# Nanobody variants against a SnoaL-like protein

The target is a SnoaL-like domain-containing protein from Actinomycetes.

Target sequence: MTAPEIIVERQLAAYNSHDLDAFAATYAPDVCINRRSGDRLLGRDAVRQAYADMFAKGRCRAEIVGRLTEGDWVVDHEIAHGVTDDPLRVLVAYRVRDGLIDHVDFLG

Starting nanobody, numbered sequentially along the chain: QLQLVESGGGLVQAGGSMRLSCAASGSIDLNVMGWHRQAPGKQRELVAAILSGITTYDDSVKGRFTISRDNTKNTVYLQMNSLKVEDTAVYYCAREAGMSAVIIYWGQGTQVTVSS

Structure prediction before any mutation:
């Protein structure tokens, strides 16, 4: 049985290797990603399109400094590098259903 | 230090059109860029955002407003058509850090006033 953590780790590994196909494959086709600004990315195709340029430049890297889990949820305290001049610190909540990430909330 | 400067605001009659511009002092290539607005007595709200060709609009402006950008000029635009009195607000350009928008860098704002 795939625990939610295994899927989130797979997503992180794909992100850190800049593998867009592997990254997108960890998301449900109908995934909803809620950004702190109030906008949303809807669907796996939107996720692929949103990350394509970042992965092509090959500078992004994420590290996890803390993790909480409960049921279908994984909450990571993440440091994101290579996206802005200074590293970004964020809390991100993932819901994993049927072996795929179907909901993401960026928290702060 | 990235700076954002909005321009193009002013007075317009209902049904009219206006284009806002936001000039960034540095590259906007990998950033989510957006327009937010704050009407009198209300909280600032997202109007439109753009990342890598993906656009998002508030329901109240869909079909009337278009966000676009020119990465060679580091400029983001908001074309506003069929303006309504309810669109009256200060419009702010925003650079949203990373995919999370954990930090938002704001411009100073430009006033849009729609008269009936």
């Amino acid at each position: 049985m795939t625990a939610p953590e295994i899927i989130v780790e797979r997503q992180l590994a794909a992100y850190n290797s800049h593998d867009l196909d592997a990254f997108a494959a960890t998301y449900a086709p109908d995934v909803c990603i809620n950004r702190r600004s109030g906008d949303r990315l809807l669907g796996r195709d939107a996720v692929r399109q949103a990350y394509a340029d970042m992965f092509a430049k090959g500078r992004c890297r994420a590290e996890i400094v803390g993790r909480l889990t409960e049921g279908d949820w994984v909450v990571d305290h993440e440091i994101a590098h290579g996206v802005t001049d200074d590293p970004l610190r964020v809390l991100v909540a993932y819901r994993v259903r049927d072996g795929l990430i179907d909901h993401v909330d960026f928290l702060g | 230090q990235l700076q954002l400067v909005e321009s193009g605001g002013g007075l317009v009659q209902a049904g009219g059109s206006m284009r806002l511009s936001c000039a960034a002092s540095g590259s906007i290539d990998l950033n989510v860029m957006g327009w937010h607005r704050q009407a009198p007595g209300k909280q600032r709200e997202l109007v439109a955002a753009i990342l890598s060709g993906i656009t998002t609009y508030d329901d109240s402006v869909k079909g009337r407003f278009t966000i676009s950008r020119d990465n060679t000029k580091n400029t983001v635009y908001l074309q506003m058509n069929s303006l309504k009195v309810e669109d009256t607000a200060v419009y702010y350009c925003a650079r949203e850090a990373g995919m999370s928008a954990v930090i938002i860098y704001w411009g100073q704002g430009t006033q849009v006033t729609v008269s009936s």

All structures and outcomes here are computed predictions, untested by experiment.

## CDR2 and the middle of CDR3

What happens when the binder changes isoleucine 54 to valine and serine 100 to histidine?

Result: Predicted affinity decreases. In the parent, the best design so far, Ile54 touches target Leu41, Ala46, Gln49 and Ala50, while Ser100 pairs backbones with target Arg36. The new design has no reliable pose, and neither replacement can be singled out.

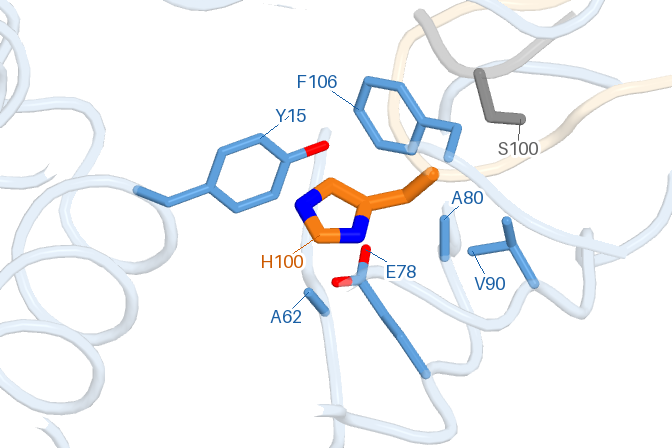
Serine 100 (gray) to histidine (orange), overlaid on the parent's pose near target Val90 and Phe106 (blue). Each close-up shows one of several predicted models, with close polar atoms joined by dashes; some don't hold up in repeat predictions, and the text doesn't count them.

How does methionine 99 to tyrosine fare?

Result: It is predicted to weaken binding. Met99 rests against target Tyr51, Met54 and Phe106, and its backbone hydrogen-bonds to target Arg35. The design cannot be placed with confidence; perhaps a flexible chain fits this nonpolar patch better than a rigid ring.

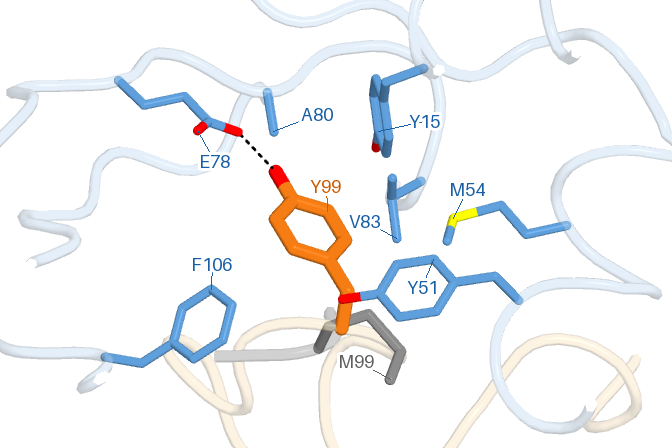
Methionine 99 to tyrosine, with target Tyr51, Met54 and Phe106.

What about serine 100 to aspartate?

Result: This is predicted to be harmful. Ser100 lies against target Val90 and Phe106. No dependable pose emerges, but burying a charge beside these hydrophobic groups is probably costly.

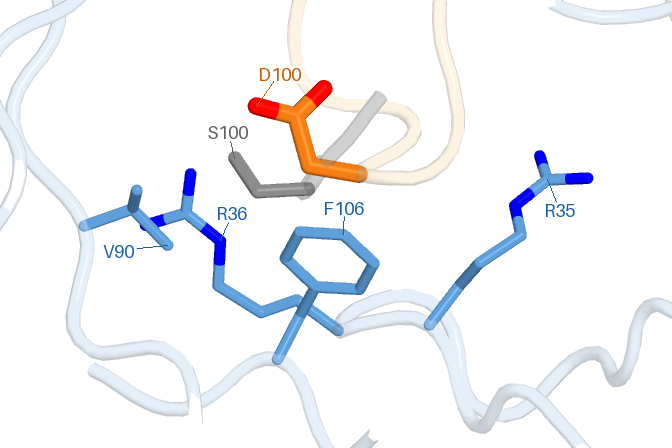
Serine 100 to aspartate, with target Arg36, Val90 and Phe106.

What follows from serine 52 to glycine with alanine 101 to glycine?

Result: Predicted affinity increases greatly, and this design becomes the parent. Ser52's hydrogen bonds to target Gln49 and Asp53 disappear, and Gly101 only grazes target Arg35, Arg36 and Ser37, where alanine was packed. Binder Leu51 gains target Arg35 and Leu41, although CDR1 loses contacts. Glycine's small size and backbone freedom may let the loops settle better, but either replacement could be responsible.

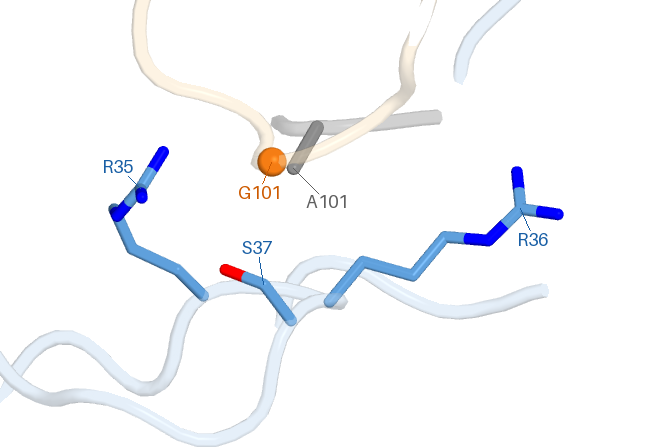
Alanine 101 to glycine, with target Arg35, Arg36 and Ser37.

How do glycine 53 to serine, alanine 97 to valine and serine 100 to histidine perform together?

Result: They are predicted to diminish binding sharply. The parent's Gly53 and Ser100 form backbone hydrogen bonds with target Gln49 and Arg36, and Ala97 touches target Leu88. Added bulk may crowd these sites, though there is no trustworthy pose to check.

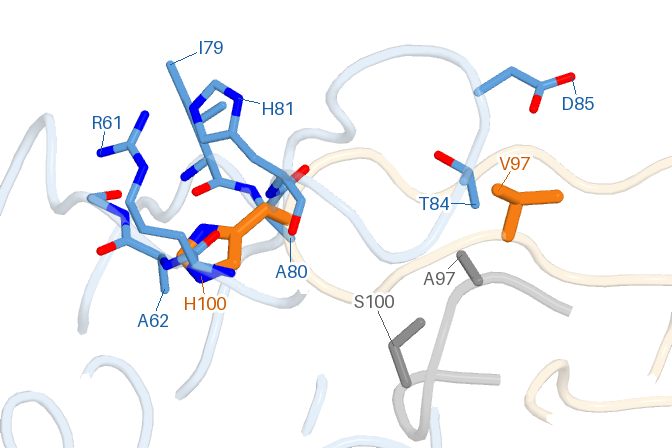
Serine 100 to histidine and alanine 97 to valine, overlaid on the parent's pose, with target Ala80 and His81.

And leucine 51 to serine, glycine 53 to leucine and tyrosine 105 to glutamine?

Result: The design is far inferior by the score. Ser51 gives up leucine's packing against target Arg35 and Leu41, Leu53 loses the backbone bond to target Gln49, and Gln105 loses tyrosine's hydrogen bond to target Asp85. Any of these losses could matter.

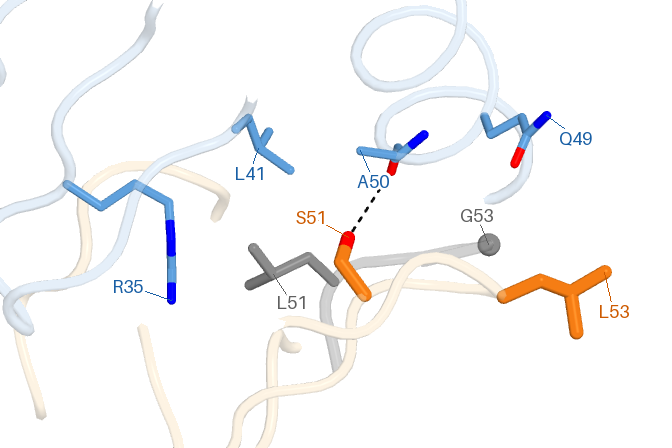
Leucine 51 to serine and glycine 53 to leucine, with target Arg35, Leu41 and Gln49.

## Along CDR3

What does valine 102 to arginine do?

Result: It is predicted to strengthen binding and is carried forward. Arg102 keeps valine's contact with target Arg36 and, as the pose shifts, reaches target Gly108 and hydrogen-bonds to the backbone of target Arg89. Its length and hydrogen-bond donors seem to outweigh the nearby positive charges.

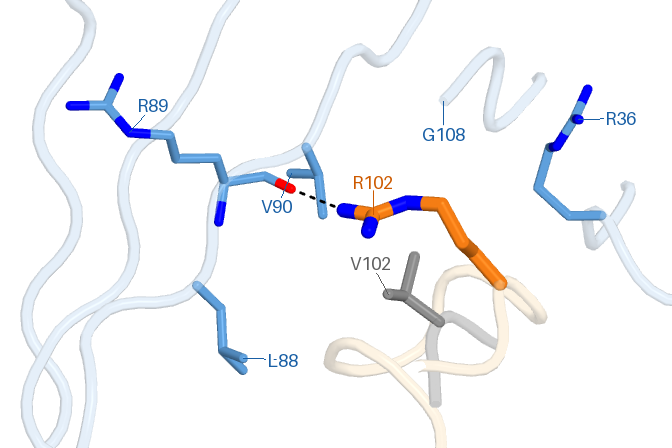
Valine 102 to arginine, with target Arg36, Arg89 and Gly108.

What comes of glutamate 96 to tryptophan plus methionine 99 to tryptophan?

Result: Predicted affinity decreases steeply. Tryptophan cannot reproduce Glu96's salt bridge to target Arg35, and may be too large for Met99's place beside target Tyr51 and Phe106. The design's placement is uncertain.

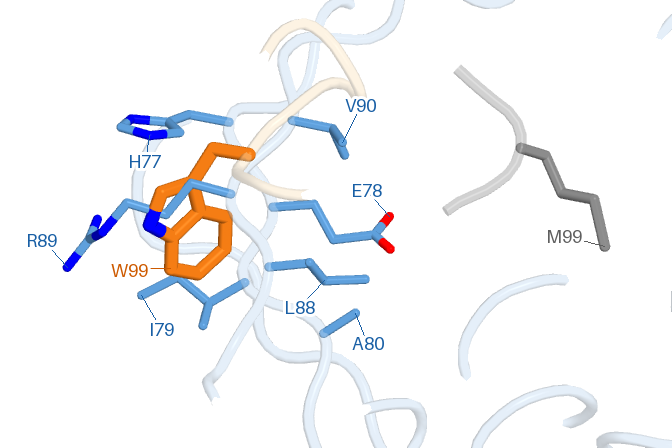
Methionine 99 to tryptophan, overlaid on the parent's pose, with target Leu88 and Val90.

## CDR1 and CDR2

Does isoleucine 28 to serine matter?

Result: It is predicted to be harmless but no improvement, so the parent stays. Ile28 has no stable target partner, and serine only brushes target Thr84 and Asp85. Binder Leu30 and Thr56 lose contacts at no apparent cost.

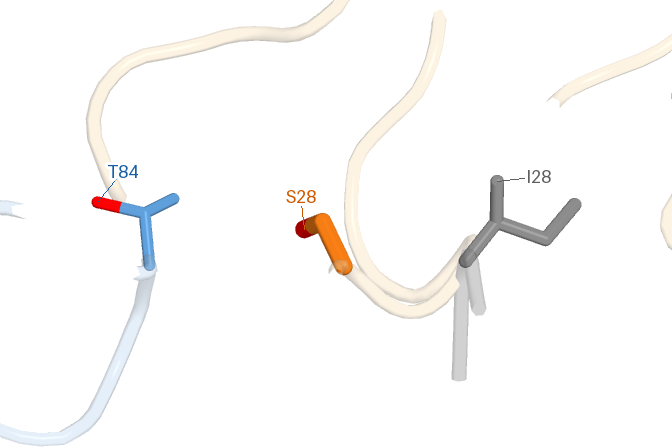
Isoleucine 28 to serine near target Thr84, with the parent overlaid on the new pose.

What if isoleucine 28 to serine comes with serine 27 to valine and leucine 51 to isoleucine?

Result: The combination is predicted to boost binding and becomes the parent. Val27 and Ser28 hardly engage the target, and Ile51 keeps leucine's partners, target Arg35 and Leu41. Elsewhere, binder Met99, Gly101 and Ile104 gain contacts with target Met54, Ser37 and Leu88, respectively. The benefit may be indirect and cannot be assigned to one replacement.

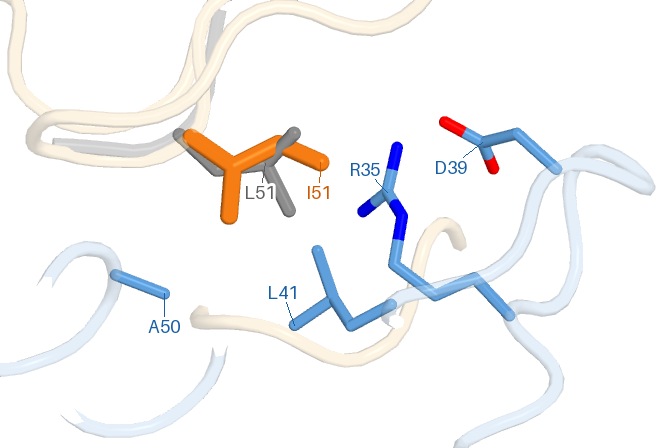
Leucine 51 to isoleucine, with target Arg35 and Leu41.

## CDR3 against the target's strands

Where do serine 100 to histidine and arginine 102 to valine lead?

Result: Predicted affinity decreases greatly. No credible pose is found. Valine cannot make arginine's side-chain hydrogen bond to target Arg89, and histidine may fit poorly beside target Phe106.

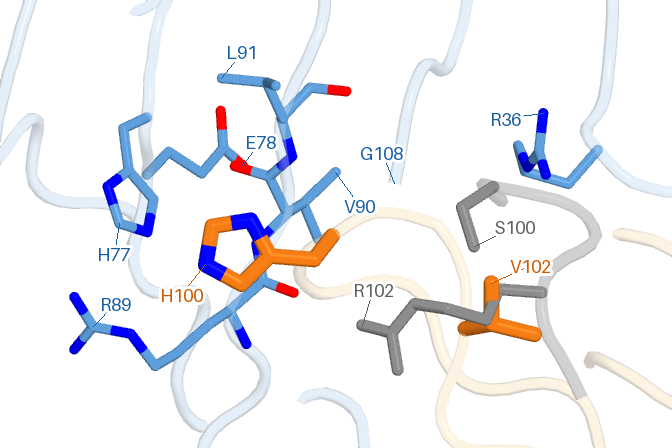
Serine 100 to histidine and arginine 102 to valine, overlaid on the parent's pose, with target Arg36 and Arg89.

How about alanine 97 to methionine with glycine 98 to tyrosine?

Result: The pair is predicted to be very harmful. Met97 extends from target Leu88 to Arg89 and Val90, and Tyr98 adds hydrogen bonds to target Tyr15 and Glu78. However, binder Met99 loses its backbone bond to target Arg35, and framework Arg69 its salt bridge to target Asp53. New contacts may come at the expense of more valuable ones.

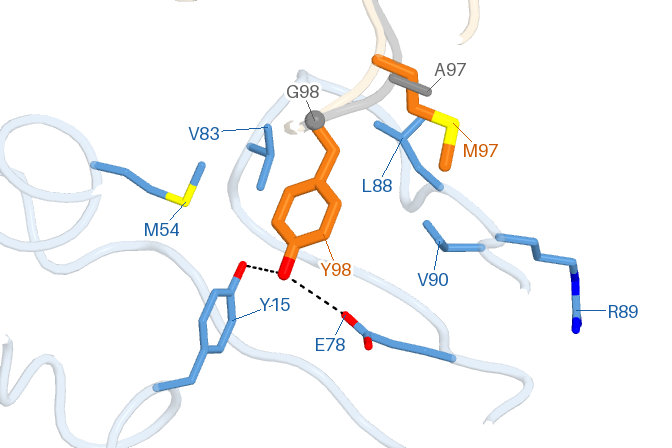
Glycine 98 to tyrosine and alanine 97 to methionine, with target Tyr15, Glu78 and Leu88.

What is the effect of methionine 99 to phenylalanine with serine 100 to histidine?

Result: By the score, this design is far inferior. Phe99 keeps target Ala50, Tyr51 and Met54 but loses target Phe106 and the bond to Arg35. His100 adds packing against target Leu88 and Val90, while binder Ile104 leaves Leu88. The rings may be displacing the loop.

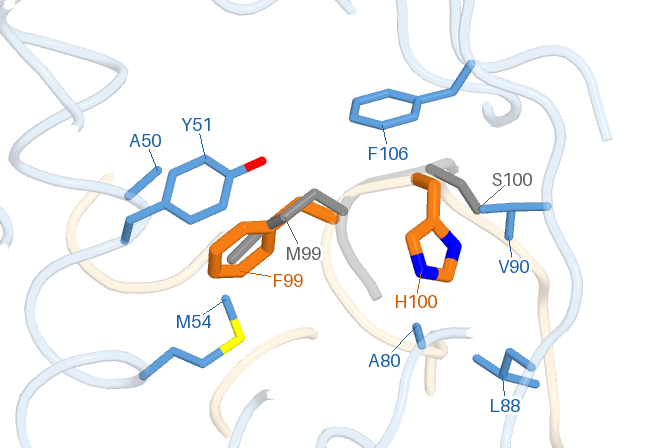
Methionine 99 to phenylalanine and serine 100 to histidine, with target Tyr51, Val90 and Phe106.

## The interface's rim and core

What happens with asparagine 31 to arginine?

Result: It is predicted to weaken binding severely. Asn31 only skims target Asp53 and Met54. Arginine might seem a natural partner for that aspartate, but the design has no reliable pose, and the contacts leave the loss unexplained.

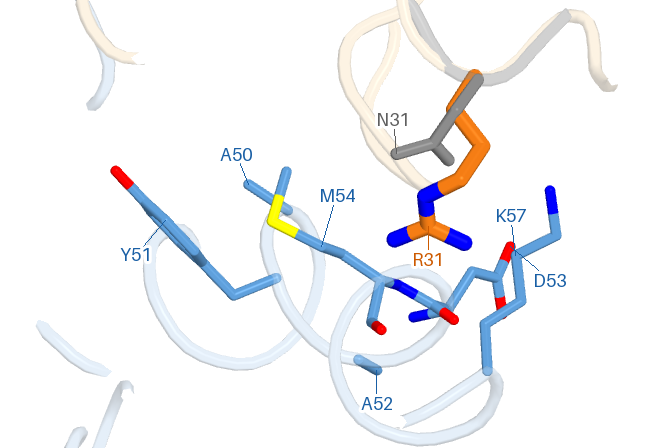
Asparagine 31 to arginine, overlaid on the parent's pose, with target Asp53, Met54 and Lys57.

How do arginine 95 to glutamine, methionine 99 to phenylalanine and serine 100 to methionine fare?

Result: Predicted affinity decreases sharply. Gln95 loses arginine's light contact with target Val83 and Thr84, and Phe99 again lacks target Arg35 and Phe106. Met100 gains target Val90, but binder Arg69's salt bridge disappears. The individual effects cannot be separated.

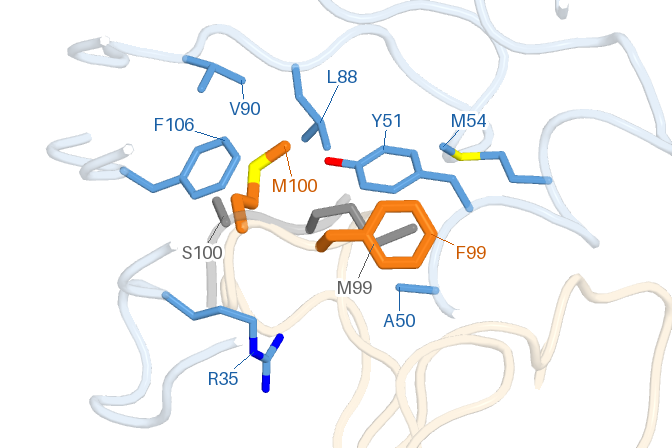
Methionine 99 to phenylalanine and serine 100 to methionine, with target Arg35, Val90 and Phe106.

And glycine 53 to serine with arginine 102 to valine?

Result: They are predicted to diminish binding. Ser53 still hydrogen-bonds to target Gln49, though no longer backbone to backbone. The shorter Val102 retains target Arg36 but loses Arg89 and Gly108. Either change could contribute.

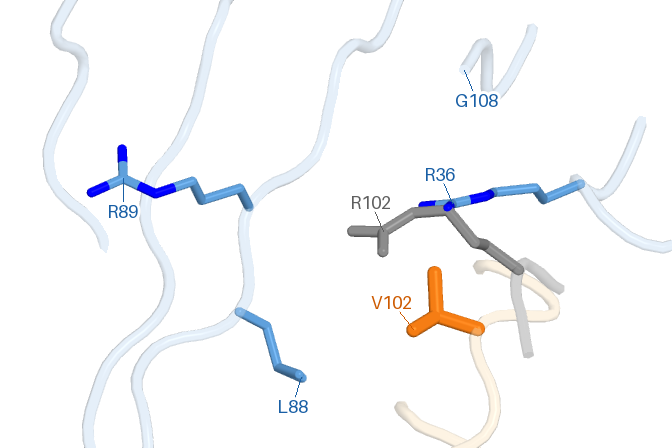
Arginine 102 to valine, with target Arg36, Arg89 and Gly108.

What does arginine 95 to threonine do alone?

Result: It is predicted to be highly harmful. Losing a faint contact with target Val83 and Thr84 hardly explains this. Binder Arg69, Met99 and Ile104 also lose contacts, suggesting that Arg95 supports the shape or placement of CDR3.

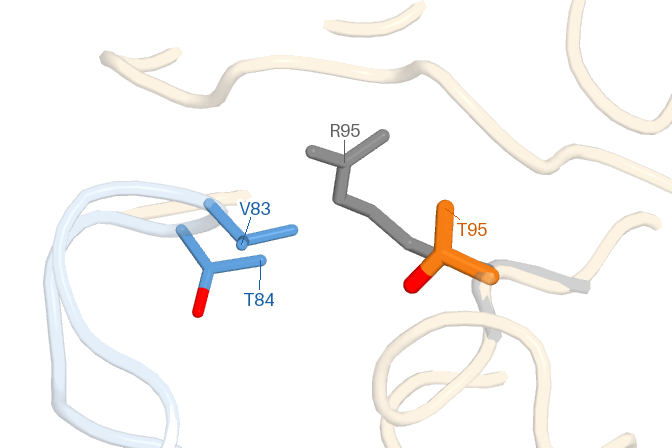
Arginine 95 to threonine, with target Val83 and Thr84.

What of arginine 95 to leucine, methionine 99 to asparagine and isoleucine 103 to threonine?

Result: The design is far inferior by the score, and its pose is unresolved. The parent's Ile103 only grazes target Ser37. Likelier causes are the loss of Arg95 and a short, polar asparagine in Met99's hydrophobic site.

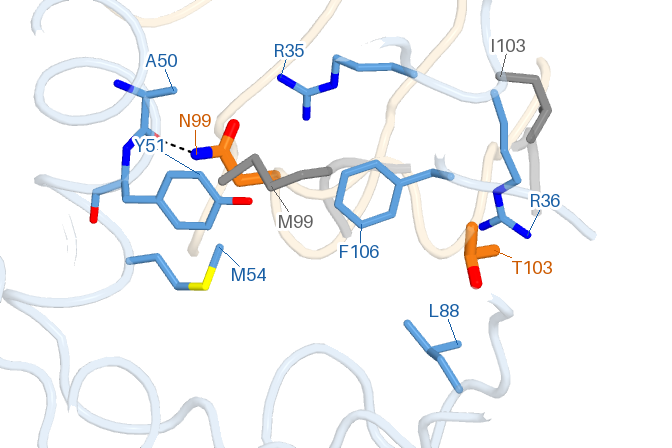
Methionine 99 to asparagine and isoleucine 103 to threonine, with target Tyr51, Met54 and Phe106.

## The whole interface

The best design, far superior to the start by the score, combines serine 27 to valine, isoleucine 28 to serine, leucine 51 to isoleucine, serine 52 to glycine, alanine 101 to glycine and valine 102 to arginine.

Its sequence: QLQLVESGGGLVQAGGSMRLSCAASGVSDLNVMGWHRQAPGKQRELVAAIIGGITTYDDSVKGRFTISRDNTKNTVYLQMNSLKVEDTAVYYCAREAGMSGRIIYWGQGTQVTVSS

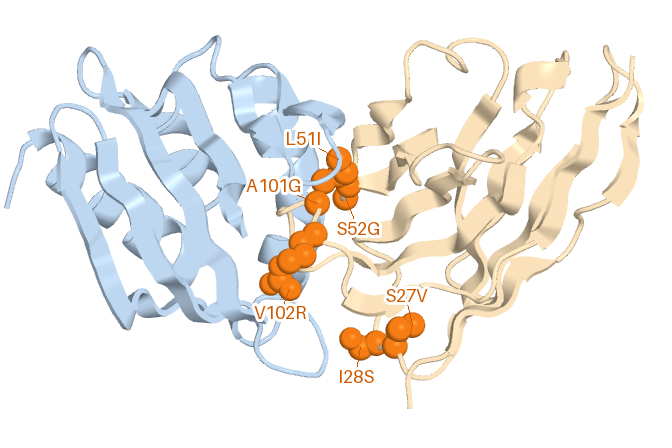
The final complex, with the target pale blue, the binder pale orange and the replaced side chains as orange spheres.

The predictions favor a CDR3 whose backbone hydrogen-bonds along target Arg35, Arg36 and Ser37. This loop does best with flexible, hydrophobic Met99, small Ser100 and Gly101, a long Arg102 reaching the backbone of target Arg89, and acidic Glu96 opposite target Arg35. In CDR2, they favor aliphatic side chains at 51 and 54, against target Leu41 and Ala46, with glycines between them. Binder Asp29 and Arg69 add salt bridges to target Lys57 and Asp53.

They argue against aromatic residues at binder position 99, aspartate at 100, and replacing Arg95 or putting arginine at 31, however light those contacts look. Extra bulk at 53, 97, 98 and 100 also appears unfavorable, though that evidence comes mostly from combined replacements.